# Substitutions in a nanobody against an iron-sulfur domain protein

Our target is a 2Fe-2S iron-sulfur cluster binding domain protein from Candidatus Micrarchaeota.

The target sequence: MAKVTVKNDNQTVEVPDGSLLAELDGKTSILFACKSGSCGSCKCKVLEGKENLEPPNDVEQSGLATFGTDPEDRLLCVAKIKKGSVKVEY

The starting nanobody, numbered sequentially along its chain: DVQLVESGGGLVQAGGSLRVSCAASGRTSNIHADGWFRQAPGKEREFVAAIRTSTGITYYADSVKGRFTISRDSAKNTVYLQMNSLKPEDTAVYYCAAYVRKTDPYTGPVYQETYWGQGTQVTVSS

Every structure and binding outcome here is predicted by computation, not measured.

## Phenylalanine in place of Tyr59

With phenylalanine in place of the binder's Tyr59, in CDR2, predicted binding grows stronger. Tyrosine lies against the target's Cys39, Gly40 and Ser41; phenylalanine keeps the latter two and trades Cys39 for Leu31. The binder's His32 also gains a hydrogen bond to the target's Ser29 backbone. Losing the hydroxyl plausibly suits the ring to its nonpolar neighbour. This variant becomes the parent sequence, our best so far and the basis for what follows.

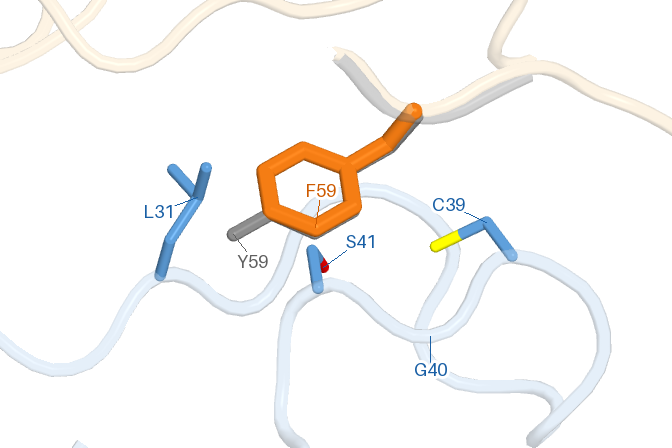
Phenylalanine (new side chain, orange) in place of Tyr59 (old, gray), with target Leu31, Cys39, Gly40 and Ser41 (blue). Here and below, any dashes link polar atoms that lie close in one sampled model; some don't hold up in repeat predictions, and the text doesn't count them.

## Leucine in place of Tyr111

The variant with leucine in place of Tyr111, in CDR3, is predicted to be a weaker binder than the parent sequence. Tyrosine only grazes the target's Gly26, Lys27 and Thr28, and leucine loses Thr28. Hydrogen bonds to the target's Ser29 also shift, with the binder's His32 losing one as Arg52 and Arg101 gain them. Perhaps this ring helps shape the loop, so we keep it.

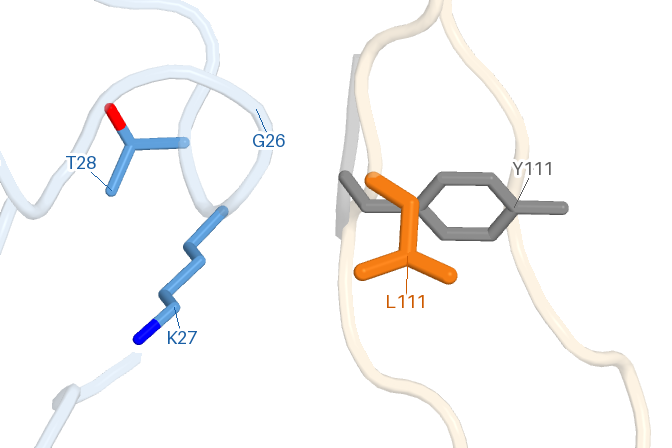
Leucine in place of Tyr111, with target Gly26, Lys27 and Thr28.

## Glycine in place of Arg101

Put glycine in place of Arg101, also in CDR3, and we likely have a far poorer binder. Arginine forms a salt bridge with the target's Asp9 and rests against Ser29. Glycine has no side chain for either job, and the variant cannot be placed reliably on the target.

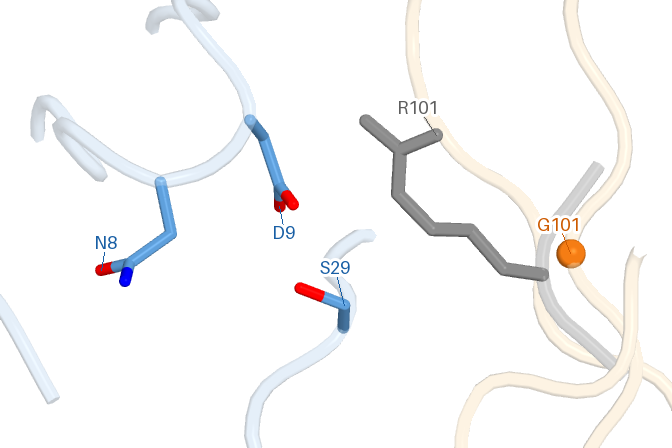
Glycine in place of Arg101, with target Asn8, Asp9 and Ser29.

## Proline in place of Ala50, lysine in place of Arg101

With proline in place of Ala50 and lysine in place of Arg101, predicted binding is far worse than that of the parent sequence. No dependable complex emerges. The binder's Ala50, in CDR2, only brushes the target's Ala33, but proline could distort the backbone there. Lysine keeps the charge that faces the target's Asp9, with different geometry. We cannot separate the two effects.

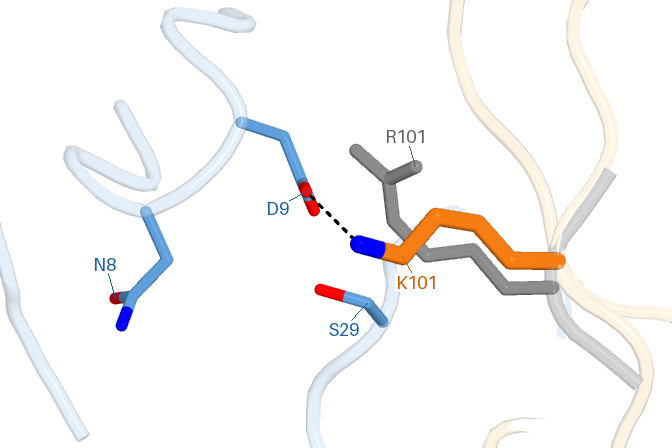
Lysine in place of Arg101, with target Asn8, Asp9 and Ser29.

## Threonine in place of Val110

For threonine in place of Val110, in CDR3, the prediction points sharply downward. Valine sits against the target's Asp9 and makes a backbone hydrogen bond with Gln11, whereas the variant's placement is uncertain. Threonine has much the same shape, so its added polarity may matter, but the contacts hardly explain so large a drop.

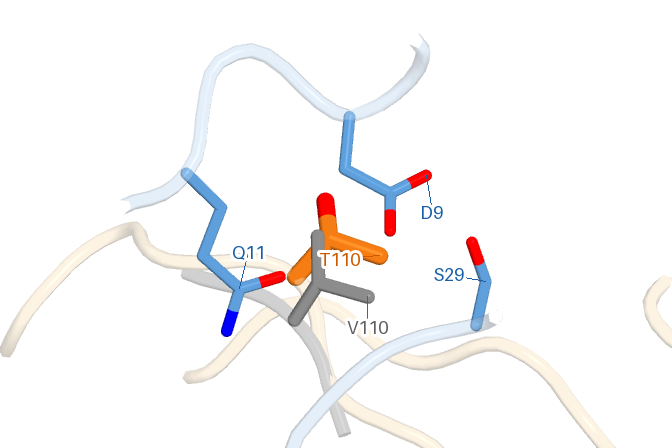
Threonine in place of Val110, with target Asp9, Gln11 and Ser29.

## Lysine in place of Phe59

With lysine in place of Phe59, predicted binding strength shrinks greatly. The ring covers the target's Leu31, Gly40 and Ser41, and without it we get no trustworthy arrangement. A flexible, charged chain is presumably a poor match for this uncharged patch.

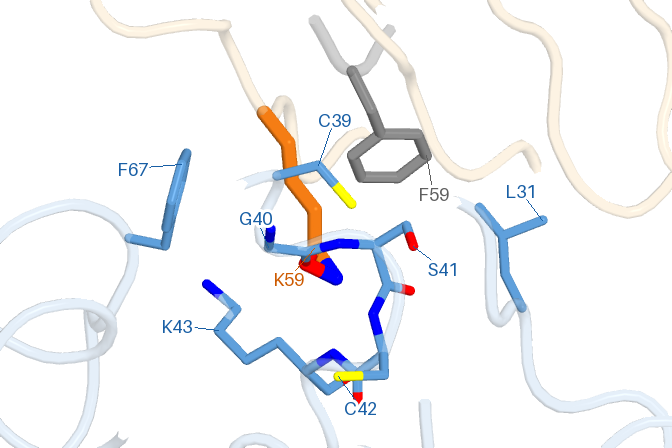
Lysine in place of Phe59, with target residues including Leu31, Gly40, Ser41 and Lys43.

## Isoleucine in place of Phe59

The variant with isoleucine in place of Phe59 is predicted to be a much weaker binder than the parent sequence. Its position on the target is unresolved. Isoleucine is nonpolar too, so we can infer that shape counts: a branched chain lacks the flat face that phenylalanine offers the target's Gly40 and Ser41.

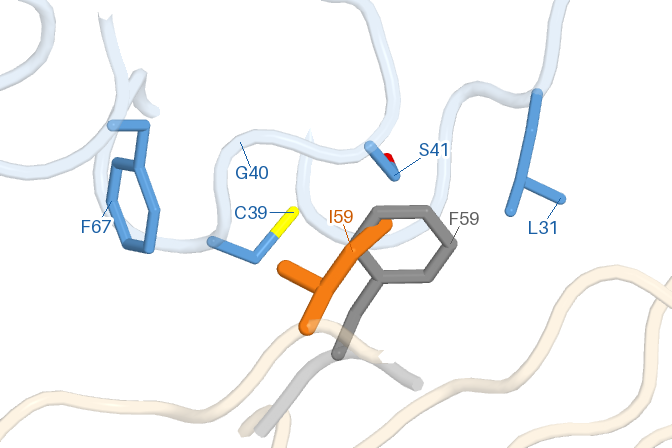
Isoleucine in place of Phe59, with target Leu31, Cys39, Gly40, Ser41 and Phe67.

## Histidine in place of Phe59, aspartate in place of Tyr111

Combine histidine in place of Phe59 with aspartate in place of Tyr111, and the result is likely a far poorer binder. It finds no convincing fit. Histidine brings a smaller, more polar ring to the target's Leu31, while aspartate puts a charge where tyrosine skims the target's Gly26 to Thr28. Either could be responsible.

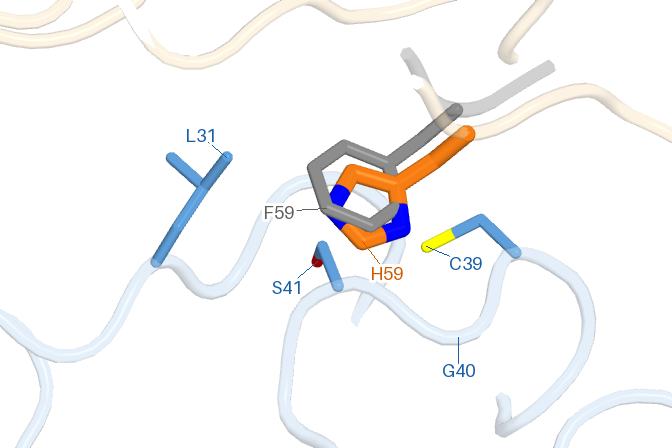
Histidine in place of Phe59, with target Leu31, Cys39, Gly40 and Ser41.

## Isoleucine in place of His32, serine in place of Arg101

With isoleucine in place of His32 and serine in place of Arg101, computed binding is far worse than that of the parent sequence. The complex is poorly defined. His32, in CDR1, hydrogen-bonds to the target's Ser29 backbone and Tyr90, which an isoleucine side chain cannot do. Serine cannot reproduce the salt bridge to the target's Asp9. Both losses may contribute.

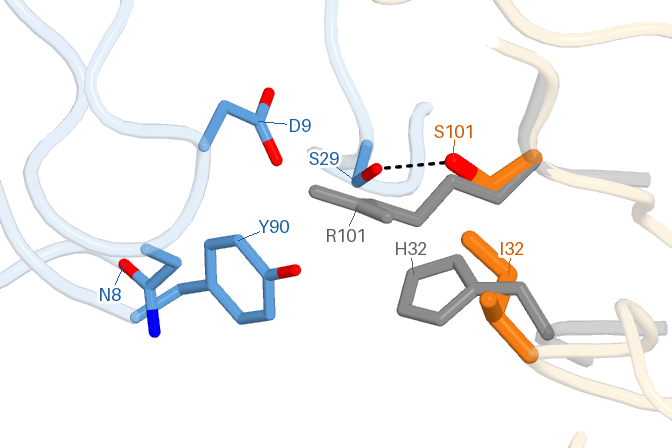
Isoleucine in place of His32 and serine in place of Arg101, with target Asn8, Asp9, Ser29 and Tyr90.

## Leucine in place of Phe59

For leucine in place of Phe59, the predicted direction is steeply downward. Nothing reliable replaces the ring's contacts with the target's Leu31, Gly40 and Ser41. Like isoleucine, leucine suggests that being nonpolar is not enough here.

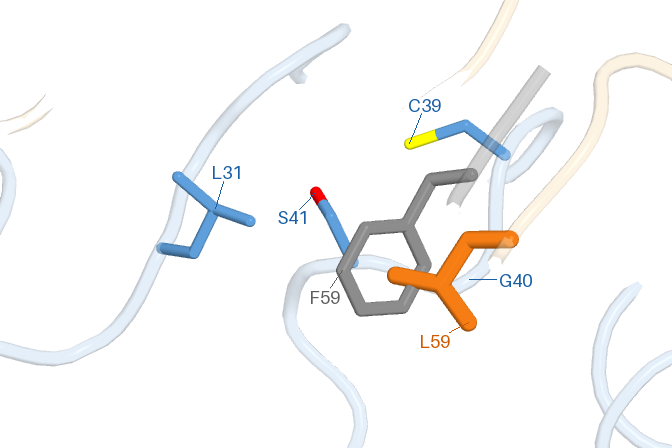
Leucine in place of Phe59, with target Leu31, Cys39, Gly40 and Ser41.

## Asparagine in place of His32, leucine in place of Thr53

With asparagine in place of His32 and leucine in place of Thr53, predicted binding strength grows. Asparagine preserves the hydrogen bond to the target's Ser29 backbone but gives up histidine's other contacts, including those with Tyr90. Position 53, in CDR2, makes no lasting target contact with either residue. Elsewhere, the binder's Phe59 reaches the target's Cys39, and its Gln112 shifts its packing from Gly26 to Ser29. These contacts do not clearly explain the gain, and neither substitution can claim it alone. Both enter the parent sequence.

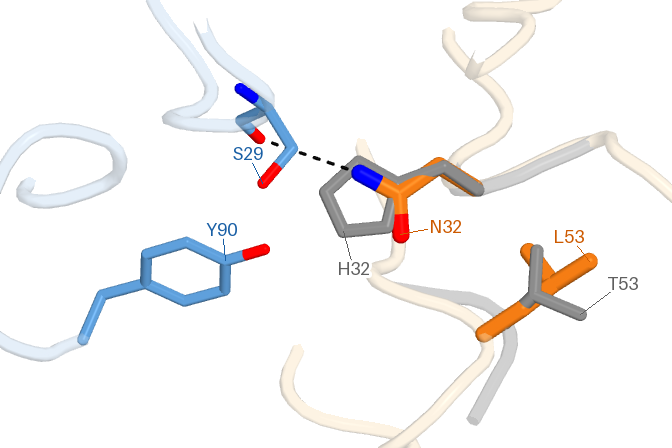
Asparagine in place of His32 and leucine in place of Thr53, with target Ser29 and Tyr90.

## Histidine in place of Arg101

The variant with histidine in place of Arg101 is expected to bind far more weakly than the new parent sequence. Histidine touches the target's Ser29, but the salt bridge to Asp9 is gone, and the binder's Gln112 slips back from Ser29 to Gly26. Shorter and mostly neutral, histidine seems unable to serve Asp9 as arginine does, a reading that also fits glycine. Arginine stays.

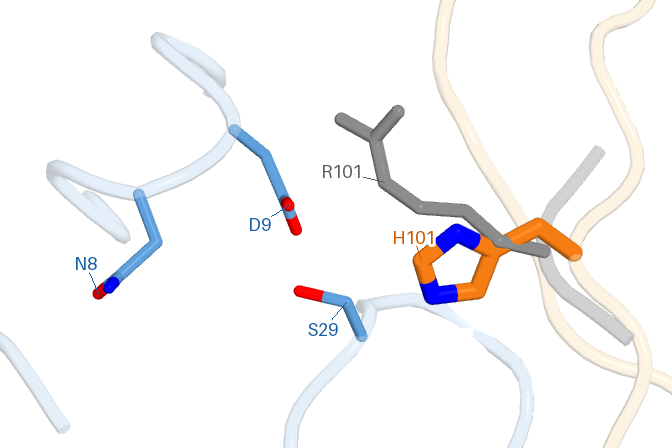
Histidine in place of Arg101, with target Asn8, Asp9 and Ser29.

## Tyrosine in place of Gln112

Put tyrosine in place of Gln112, in CDR3, and we likely have a better binder. Glutamine touches the target's Ser29 and makes a backbone-to-backbone hydrogen bond with Gly26. Tyrosine keeps that bond, lies along the whole loop from Gly26 to Ser29, and hydrogen-bonds to the target's Asp9. The binder's Tyr99 now engages the target's Gly26, and its Arg52 meets Leu31.

There are costs: the binder loses the Arg101 salt bridge, the Val110 backbone bond and the Phe59 contact with the target's Cys39. A broad ring with a hydroxyl for Asp9 apparently outweighs them, and this becomes the parent sequence.

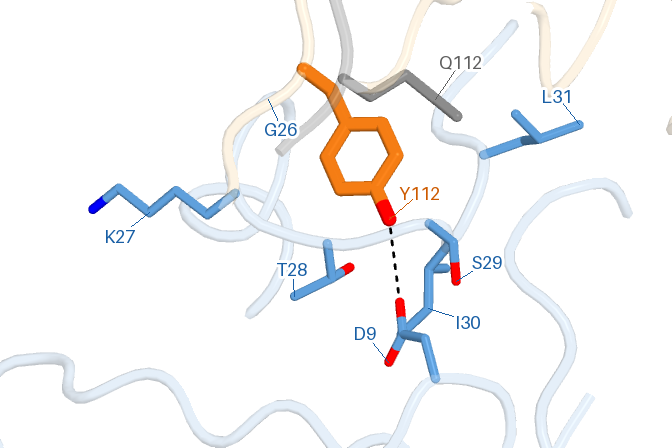
Tyrosine in place of Gln112, with target Asp9 and Gly26 through Leu31.

## Tyrosine in place of Phe59

With tyrosine back in place of Phe59, predicted binding is worse than that of the parent sequence. Both rings contact the target's Leu31, Gly40 and Ser41. However, the binder's Arg52 exchanges its hydrogen bond to the target's Ser41 backbone for bonds to the Ser29 backbone and Tyr90, and Val110 regains its bond to the target's Gln11. Extra hydrogen bonds need not help, then; the hydroxyl may unsettle its neighbours. We keep phenylalanine.

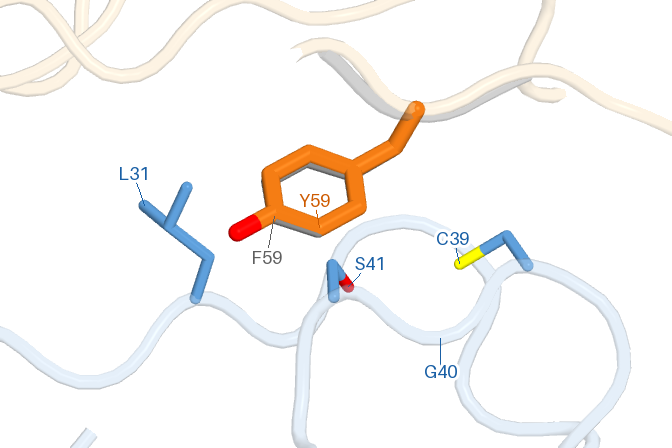
Tyrosine in place of Phe59, with target Leu31, Cys39, Gly40 and Ser41.

## Leucine in place of Arg52

For leucine in place of Arg52, in CDR2, predicted binding heads sharply downward. Arginine lies against the target's Leu31 and Tyr90 and hydrogen-bonds to the Ser41 backbone. Leucine has neither that reach nor a side-chain donor, which may be why the variant has no well-defined placement.

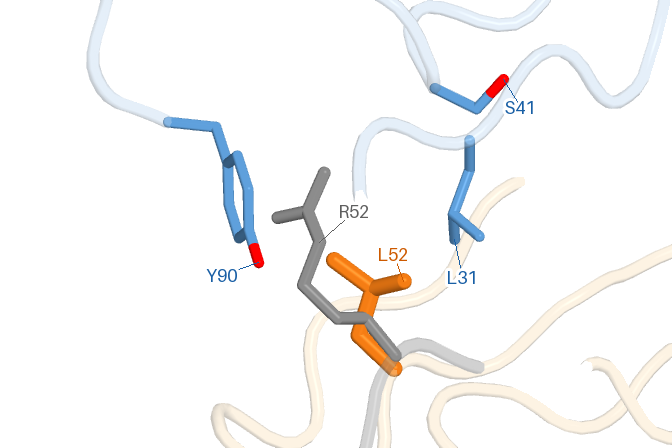
Leucine in place of Arg52, overlaid on the earlier design's pose, with target Leu31, Ser41 and Tyr90.

## Isoleucine in place of Arg52

With isoleucine in place of Arg52, expected binding strength again shrinks greatly. The arrangement is uncertain here too. Isoleucine might suit the target's Leu31, but its side chain offers the Ser41 backbone nothing, so this site seems to need both length and a polar tip.

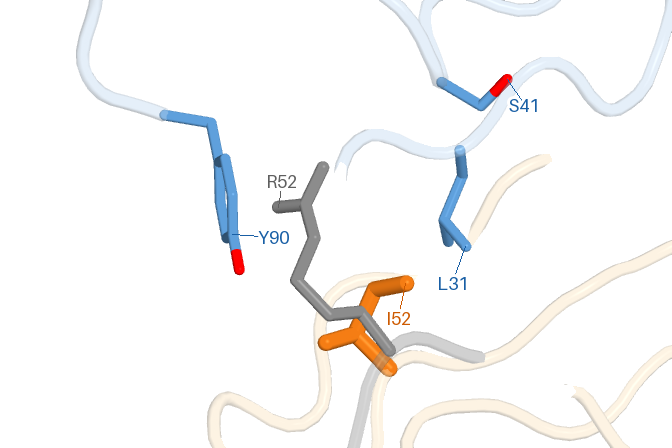
Isoleucine in place of Arg52, overlaid on the earlier design's pose, with target Leu31, Ser41 and Tyr90.

## Tyrosine in place of Arg52, tryptophan in place of Tyr112

The variant with tyrosine in place of Arg52 and tryptophan in place of Tyr112 is predicted to be a far weaker binder than the parent sequence. It yields no credible complex. A rigid ring may not follow arginine's path to the target's Ser41, and tryptophan is bulkier than tyrosine and lacks its hydroxyl for the target's Asp9. We cannot apportion the loss.

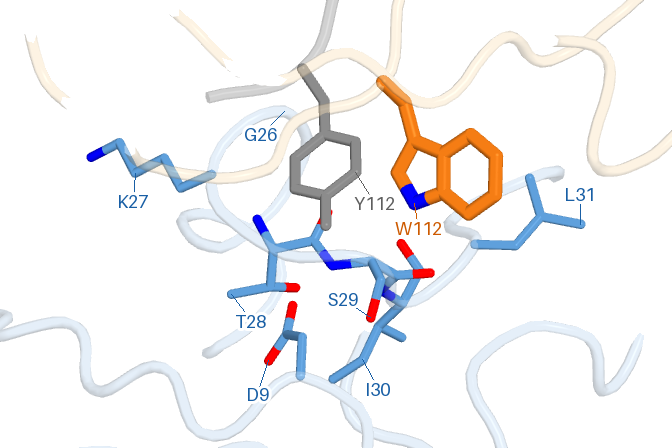
Tryptophan in place of Tyr112, with target Asp9 and Gly26 through Leu31.

## Leucine in place of Arg52, arginine in place of Tyr112

Pair leucine in place of Arg52 with arginine in place of Tyr112, and we likely get a much poorer binder. Its placement remains in doubt. Arginine removes the ring lying along the target's Gly26 to Ser29, but leucine at 52 already gives a large drop alone. We learn only that arginine at 112 does not rescue it.

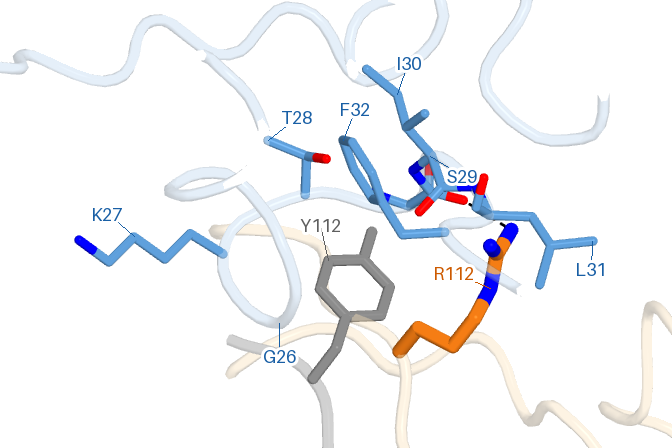
Arginine in place of Tyr112, with target Gly26 through Phe32.

## Threonine in place of Phe59

With threonine in place of Phe59, modelled binding is far worse than that of the parent sequence. No clear binding geometry emerges. Small and polar, threonine probably cannot cover the target's Leu31, Gly40 and Ser41, so phenylalanine remains.

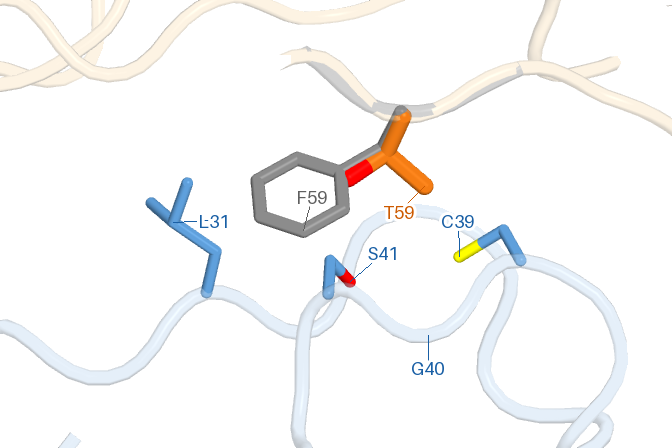
Threonine in place of Phe59, overlaid on the earlier design's pose, with target Leu31, Cys39, Gly40 and Ser41.

## What this target wants from a binder

Our best design carries asparagine in place of His32, leucine in place of Thr53, phenylalanine in place of Tyr59 and tyrosine in place of Gln112. It is predicted to bind far better than the starting nanobody, with a confidently modelled interface.

Its sequence: DVQLVESGGGLVQAGGSLRVSCAASGRTSNINADGWFRQAPGKEREFVAAIRLSTGITFYADSVKGRFTISRDSAKNTVYLQMNSLKPEDTAVYYCAAYVRKTDPYTGPVYYETYWGQGTQVTVSS

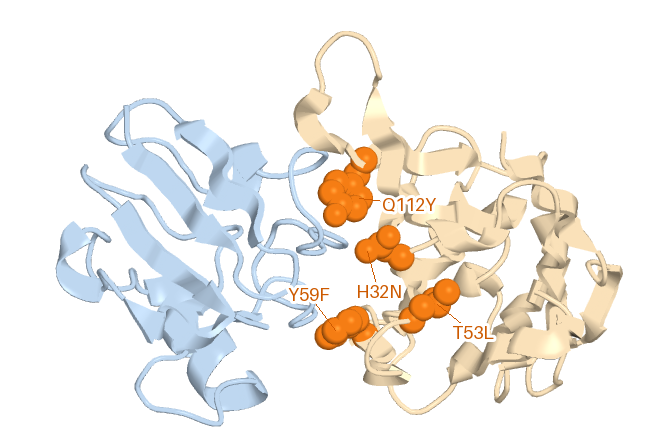
The final complex, with the target pale blue, the binder pale orange and the substituted side chains as orange spheres.

The predictions favor aromatic rings laid against the target's loops. At binder position 59 they prefer phenylalanine, over the target's Leu31, Gly40 and Ser41. At 112 they favor tyrosine, which follows the target's Gly26 to Ser29 and hydrogen-bonds to Asp9. At 52 they favor arginine, long enough to span the target's Leu31 and Tyr90 and polar enough to bond with the Ser41 backbone.

The rest of the interface goes untested by substitution. The binder's Tyr99 hydrogen-bonds to the target's Gly26 and Thr28 backbone, its Ala33 meets Leu31, and its framework Phe47 covers the target's Ala33, Cys34 and Cys39. Asn32 and Leu53 are supported only as a pair.

The predictions argue against aliphatic or charged residues at 59, or even an added hydroxyl, and against short nonpolar residues at 52. They also favor leaving Arg101, Val110 and Tyr111 alone, although those are tested only before Tyr112 takes over the bond to the target's Asp9.